Q: The target is L-rhamnose mutarotase from Gammaproteobacteria: MQQHVLMIDLVDDETMIGEYVAWHASGAVPASVISSIRDSGITAMNIYRVANRLAMVIEVTDDFSFKSKAVSDREDPDVVAWEALMARFQRPLPCAEPGEKWVIGELIFNLTATS

The starting minibinder is: NKSIFSLEELLEMKAIFSDLGHILFRMYQKFKKENGSDGDDAQLVSEMARIVVPMQDIADEEIKEAEKEEKNQ

Predicted complex (target, then binder):
Amino acid sequence: MQQHVLMIDLVDDETMIGEYVAWHASGAVPASVISSIRDSGITAMNIYRVANRLAMVIEVTDDFSFKSKAVSDREDPDVVAWEALMARFQRPLPCAEPGEKWVIGELIFNLTATS
Amino acid sequence: NKSIFSLEELLEMKAIFSDLGHILFRMYQKFKKENGSDGDDAQLVSEMARIVVPMQDIADEEIKEAEKEEKNQ
Repeated sequence: MQQHVLMIDLVDDETMIGEYVAWHASGAVPASVISSIRDSGITAMNIYRVANRLAMVIEVTDDFSFKSKAVSDREDPDVVAWEALMARFQRPLPCAEPGEKWVIGELIFNLTATS
Repeated sequence: NKSIFSLEELLEMKAIFSDLGHILFRMYQKFKKENGSDGDDAQLVSEMARIVVPMQDIADEEIKEAEKEEKNQ
């Protein structure tokens, strides 16, 4: 199992932030999107918010690939529709590459590492 | 770094594409529920969404560049 942290901002508007949060309430995320996440090898996902900034913490299987997930997502009509909605609320970070939404955080410190 | 669009035009494009993305999501959910994800209506809406998402990305990138240019002014 591996852990990743990804970050993105929301449009800095109270109404937009509130709507984004509502779309992630229990039952609001389409079941097909949930299944797509699980089928990709993501075994846990938590999204945390401070003001308009988001951090997503995921745990993944050893065979998980961001590249494979990106390809699969692009071919999945359920995910494409969800992403079309989500883009309304998202403000890519200044450091994001063109087309990059959630930016993968670099691990810079691990308290328990032996290296 | 140079856009052929003004920042005002880019912000308008982003707003329109965002509203369209919301409508396409709702249409997709309804058509999928009625006729399944393989139905012609759901597939057509999905194809439209595949275009809208990259257009949102282009607008976002050009807005970032335009705002950087204004900051330097």

A: All structures and binding effects here are model predictions, and experiments could show something different.

Q: What does p.Tyr28Ile + p.Gln29Tyr + p.Arg50Phe + p.Gln56Trp do to the binder? Tyr28 packs against target Pro77, Asp78 and Ala81, hydrogen-bonding to Asp78, while Gln29 grazes Pro30. Arg50 hydrogen-bonds to the target's Arg74 backbone and touches Glu75 and Val80; Gln56 rests on Ala87.

A: It ranks far lower than the starting design, which stays the parent, and has no reliable binding pose. Losing the Tyr28 and Arg50 hydrogen bonds may matter, but no mutation is isolated.

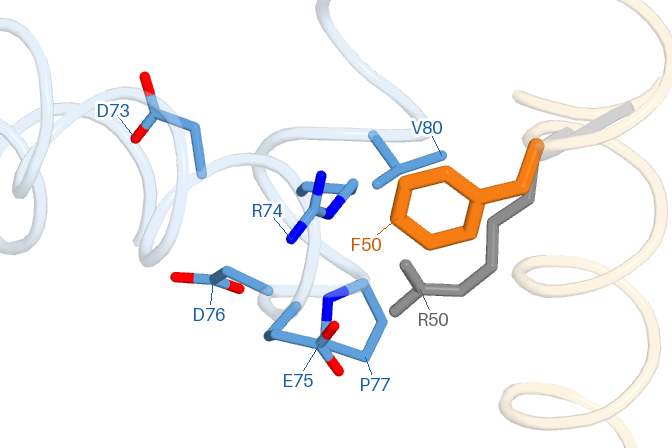
The p.Arg50Phe variant laid onto the parent's pose near target Arg74, Glu75 and Val80, with the old side chain gray, the new one orange and target residues blue. Here and below, any dashes link polar atoms that lie close in one sampled model; a bond that most other predictions lack is treated as absent in the text.

Q: And p.Tyr28Trp + p.Gln43Arg + p.Gln56Leu? Binder Tyr28 and Gln56 have those same partners, and Gln43 has no lasting contact.

A: Predicted affinity decreases sharply, and the placement is uncertain. Tryptophan is aromatic but bulkier and lacks tyrosine's hydroxyl, so it may fit poorly beside target Asp78.

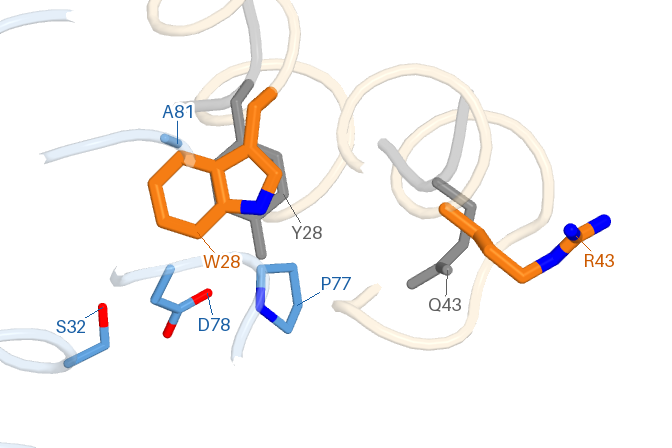
Mutations p.Tyr28Trp + p.Gln43Arg, with target Pro77, Asp78 and Ala81.

Q: Next is p.Ser46Asp + p.Asp57Ala, on the binder's second helix. Ser46 brushes target Pro77 and Val80; Asp57 touches Gly99 and forms a salt bridge with Lys101.

A: This ranks far lower, with no dependable pose. Putting a charge beside nonpolar residues and removing a salt bridge could each be costly.

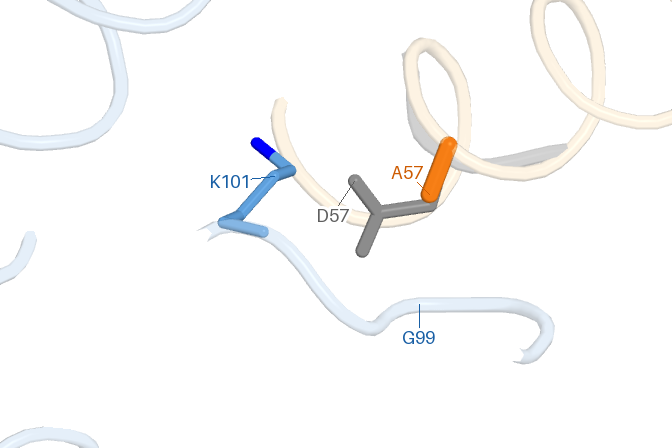
The p.Asp57Ala variant laid onto the parent's pose, by target Gly99 and Lys101.

Q: What about p.Gly21Tyr + p.Tyr28Ile + p.Asp57Asn + p.Asp60Asn? Gly21 just reaches target Ala84 and Leu85, Tyr28 bonds to Asp78, Asp57 pairs with Lys101, and Asp60 lies against Pro92.

A: Predicted affinity drops steeply, and no convincing complex emerges. A ring may not fit where glycine sat, and the binder also gives up Tyr28's hydroxyl and Asp57's charge.

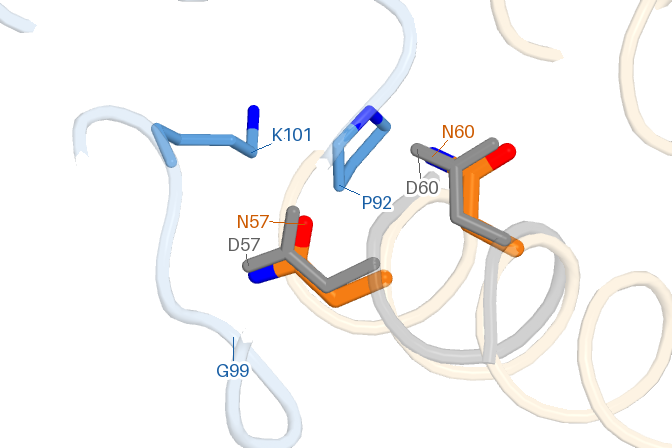
The variant carrying p.Asp57Asn + p.Asp60Asn laid onto the parent's pose, near target Pro92, Gly99 and Lys101.

Q: How does p.Phe25Ala fare alone? Phe25, on the binder's first helix, nestles among target Trp23, Pro30, Ala81, Trp82 and Leu85.

A: It ranks far lower and cannot be placed reliably. This loss belongs to one mutation: alanine presumably leaves empty a hydrophobic pocket that the ring filled.

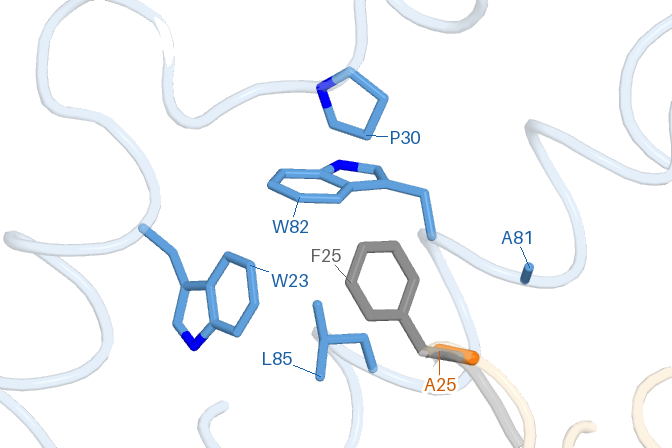
Mutation p.Phe25Ala amid target Trp23, Pro30, Ala81, Trp82 and Leu85.

Q: Then p.His22Val + p.Phe25Val + p.Ser46Val? His22 leans on target Leu85, Phe25 occupies that pocket, and Ser46 skims Pro77 and Val80.

A: There is a large decrease in predicted affinity, again without a trustworthy pose. Given the alanine result, a valine too short for the pocket is the likeliest cause.

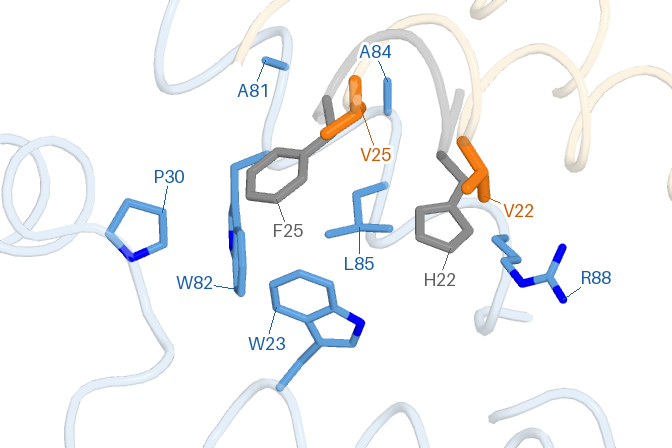
Mutations p.Phe25Val + p.His22Val near target Trp23, Trp82 and Leu85.

Q: Consider p.Ser18Pro + p.Phe25Trp + p.Arg50Met + p.Val53Trp. Ser18 touches target Arg88, Phe25 sits in the pocket, Arg50 bonds to the Arg74 backbone, and Val53 rests on Ala84.

A: The variant ranks far lower, its pose unresolved. Proline can disrupt a helix, either tryptophan could crowd the interface, and methionine cannot donate arginine's hydrogen bond. These possibilities cannot be separated.

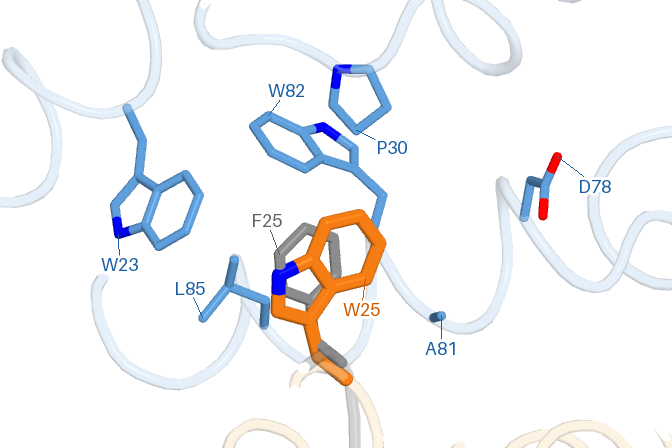
Mutation p.Phe25Trp with target Trp23, Pro30, Trp82 and Leu85.

Q: What happens with p.Ser46Val alone, where the serine only grazes target Pro77 and Val80?

A: Predicted affinity increases, and this becomes the parent. Binder Val46 packs against both residues, probably because a small hydrophobic side chain suits that patch better than a polar or charged one. Its benefit was apparently masked when combined with p.His22Val + p.Phe25Val.

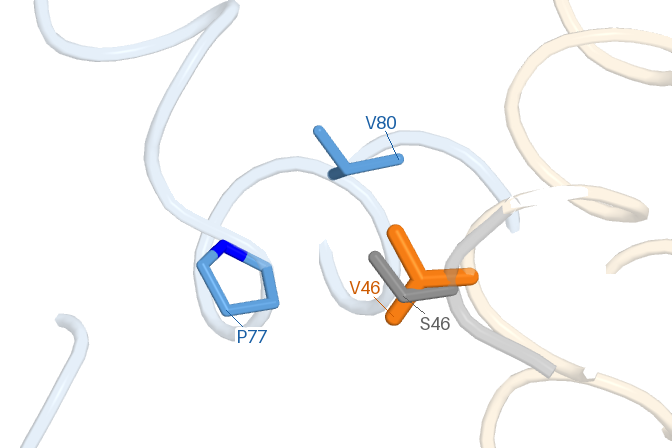
Mutation p.Ser46Val beside target Pro77 and Val80.

Q: Now p.Ile4Pro + p.His22Val? Ile4, in a binder loop, makes no regular target contact; His22 touches target Leu85.

A: It ranks higher, so both mutations carry forward. Pro4 also stays clear, while Val22 packs against target Leu85 and Arg88. Binder Lys64 gains a bond to the Pro94 backbone, and Gln56 loses contact with Ala84 and Ala87. Nonpolar packing by Val22 is a plausible reason, though Pro4 may contribute.

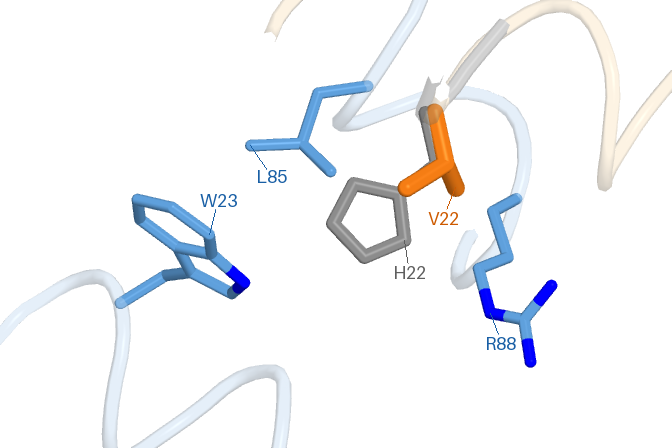
Mutation p.His22Val near target Trp23, Leu85 and Arg88.

Q: How about p.Ser18Gly + p.Gln29Tyr + p.Lys64Asp? Ser18 lies against target Arg88, and Gln29 brushes Pro30. Lys64 packs against Pro94 and hydrogen-bonds to the Pro94 and Ala96 backbones.

A: Predicted affinity rises, making this the parent. Gly18 hardly reaches target Arg88, but Tyr29 covers Pro30, Asp78 and Ala81 and bonds to the Asp78 backbone. Asp64 still touches Pro94 and forms a salt bridge with Arg91. Binder Lys14 gains a bond to the target's Gln90 backbone, while Lys32 loses one to Ser32. The added ring and charge pair may outweigh the lost bonds, though neither is tested alone.

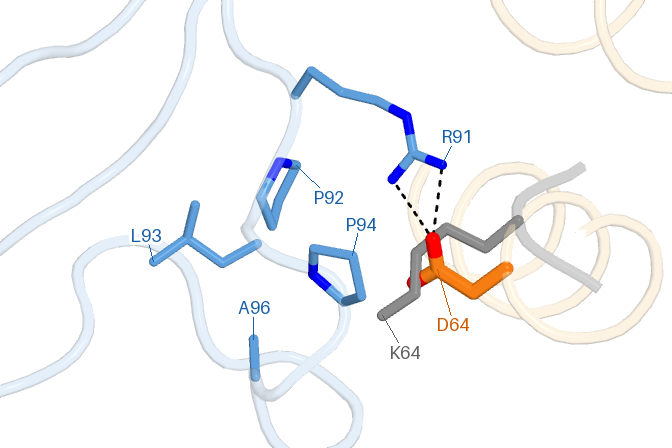
Mutation p.Lys64Asp with target Arg91, Pro94 and Ala96.

Q: What follows from p.Lys14His + p.Tyr29Phe + p.Val53Ile + p.Gln56Asn? Lys14 and Tyr29 have the contacts just described. Val53 touches target Ala84 and Ala87, and Gln56 now packs against Ala87 and bonds to its backbone.

A: This ranks far below the parent. His14 makes only glancing contacts, and Phe29 keeps target Pro30 and Asp78 but loses Ala81 and the hydrogen bond. Ile53 packs against Glu83 and Ala84, while Asn56 retains the backbone bond. The bonds lost at binder positions 14 and 29 are reasonable suspects.

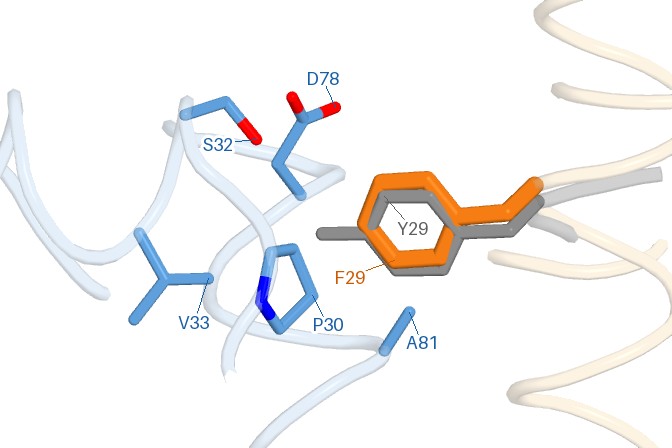
Mutation p.Tyr29Phe near target Pro30, Asp78 and Ala81.

Q: And p.Glu61Arg, where the glutamate rests on target Pro98?

A: Predicted affinity is essentially unchanged, and the parent stays. Arg61 finds no steady partner, and binder Gln56 loses its bond to target Ala87. Neither that bond nor the Pro98 contact seems to contribute much.

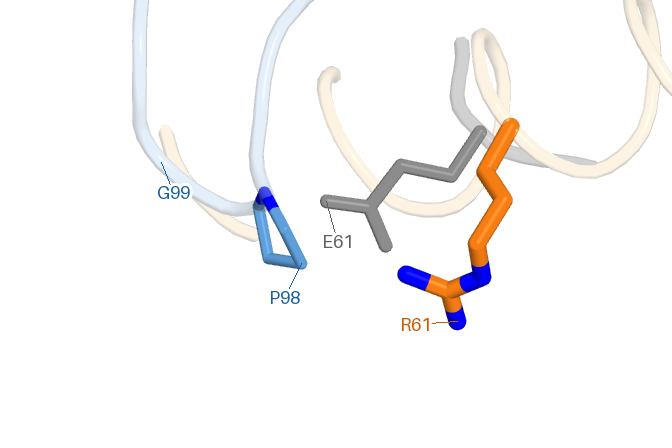
Mutation p.Glu61Arg beside target Pro98 and Gly99.

Q: Next comes p.Lys33Gly + p.Val53Ile + p.Pro54Asp + p.Asp60Asn. Lys33 and Pro54 have no stable target contacts. Val53 touches target Ala84 and Ala87, and Asp60 now forms a salt bridge with Arg91.

A: It ranks higher and takes over as parent. Gly33 and Asp54 stay off the target, Ile53 packs against Glu83 and Ala84, and Asn60 trades the salt bridge for contact with Pro92. Binder Lys14 adds a bond to the Ala87 backbone, Tyr29 adds one to Ser32, and Ile63 meets Arg91, while a few other contacts lapse. Removing a helical proline might help, but the contacts single out no cause.

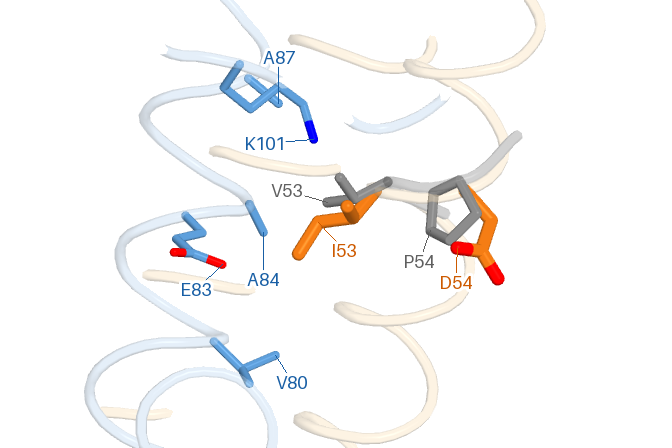
Mutations p.Val53Ile + p.Pro54Asp near target Glu83, Ala84 and Ala87.

Q: What of p.Tyr28Lys + p.Val46Phe + p.Arg50Tyr? Tyr28 still bonds to target Asp78, Val46 covers Pro77 and Val80, and Arg50 touches Val80 and bonds to the Arg74 backbone.

A: Predicted affinity falls a long way, with no credible pose. Lysine could pair with target Asp78 but lacks the ring's packing surface, and the new aromatics may crowd their neighbours.

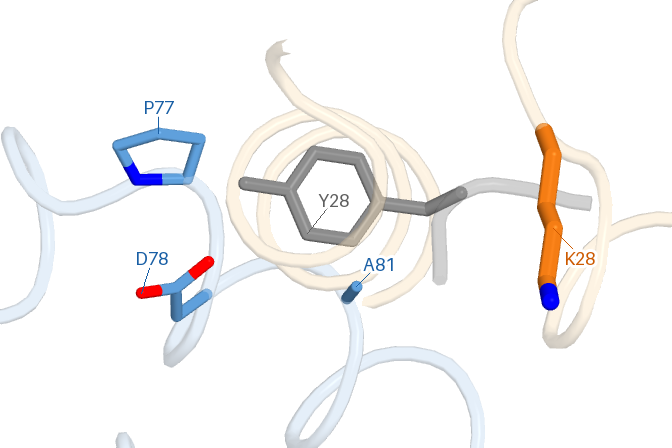
The p.Tyr28Lys variant laid onto the parent's pose, by target Pro77, Asp78 and Ala81.

Q: How does p.Lys14Trp + p.Phe25Met compare? Lys14 bonds to the target's Ala87 and Gln90 backbones, and Phe25 fills the pocket by Trp23.

A: It ranks far lower. Trp14 touches target Val11 but loses those bonds, and Met25 keeps the pocket contacts except Pro30. Binder Ile63 also leaves Arg91. Flexible methionine may fill the pocket less well than a flat ring, though either mutation could be responsible.

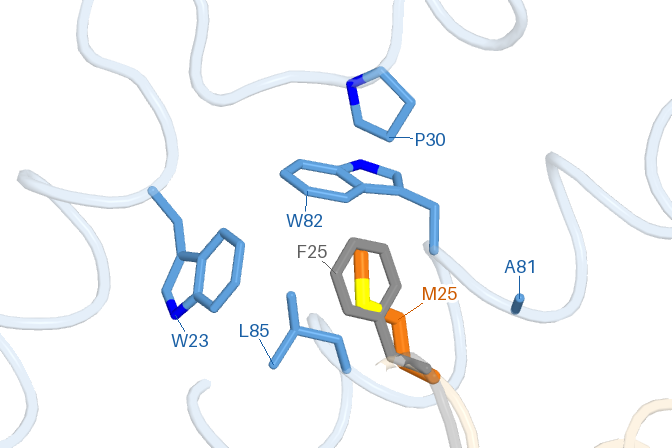
Mutation p.Phe25Met among target Trp23, Pro30, Ala81, Trp82 and Leu85.

Q: And p.Tyr28Val + p.Asn60Asp? Tyr28 spans target Pro77, Asp78 and Ala81, bonding to Asp78; Asn60 touches Pro92.

A: A large decrease in predicted affinity results. Val28 reaches only target Ala81, while Asp60 keeps Pro92 and regains the Arg91 salt bridge. Binder Gln56 recovers its bond to Ala87, and Arg50 leaves Val80. Since earlier parents carried Asp60, losing the tyrosine is the likelier cause.

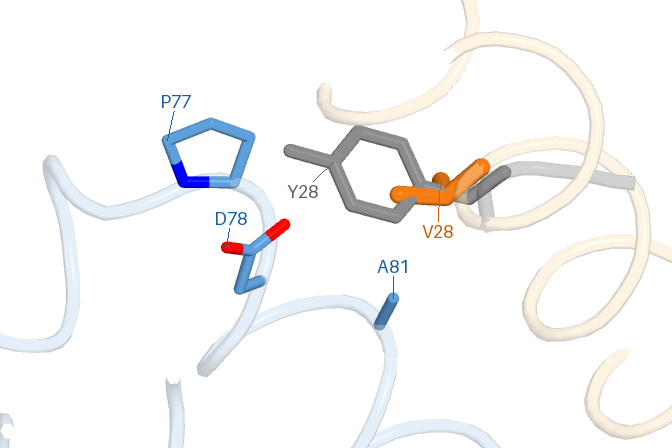
Mutation p.Tyr28Val with target Pro77, Asp78 and Ala81.

Q: Which design is best overall?

A: The parent formed by p.Lys33Gly + p.Val53Ile + p.Pro54Asp + p.Asp60Asn, which also carries p.Ile4Pro + p.Ser18Gly + p.His22Val + p.Gln29Tyr + p.Ser46Val + p.Lys64Asp. It ranks far higher than the start and has a confidently predicted interface.

Its sequence is: NKSPFSLEELLEMKAIFGDLGVILFRMYYKFKGENGSDGDDAQLVVEMARIVIDMQDIANEEIDEAEKEEKNQ

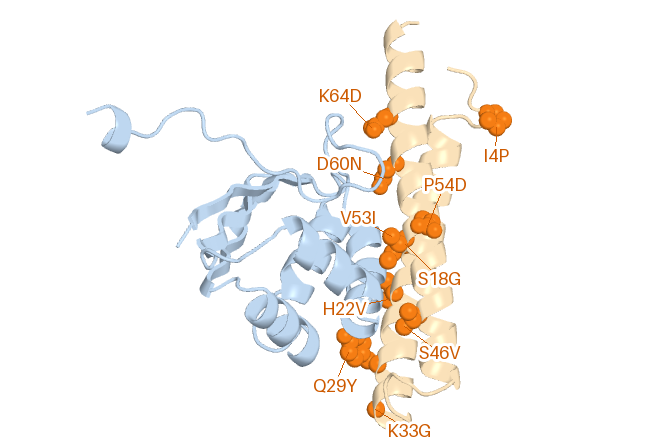
The whole final complex, with the target pale blue, the binder pale orange and side chains that differ from the start as orange spheres.

Q: What does this target want from a binder?

A: The predictions favor Phe25 in the hydrophobic pocket around target Trp23, Trp82 and Leu85, and Tyr28 packing and hydrogen-bonding at Asp78. Every variant replacing either ranks far lower, though only p.Phe25Ala is tested alone. They also favor small hydrophobic Val46 against target Pro77 and Val80.

With less certainty, they favor nonpolar Val22 and Ile53 against target Leu85 and Ala84, and hydrogen-bond donors at binder Lys14, Tyr29 and Arg50 facing the target's backbone. Complementary charges complete the interface: binder Asp19 with target Arg88, Lys32 with Asp78, Asp57 with Lys101, and Asp64 and Glu67 with Arg91. Position 61 tolerates a charge reversal. The predictions discourage shrinking the aromatic anchors and, more tentatively, removing those donors or putting charge or bulk at binder position 46.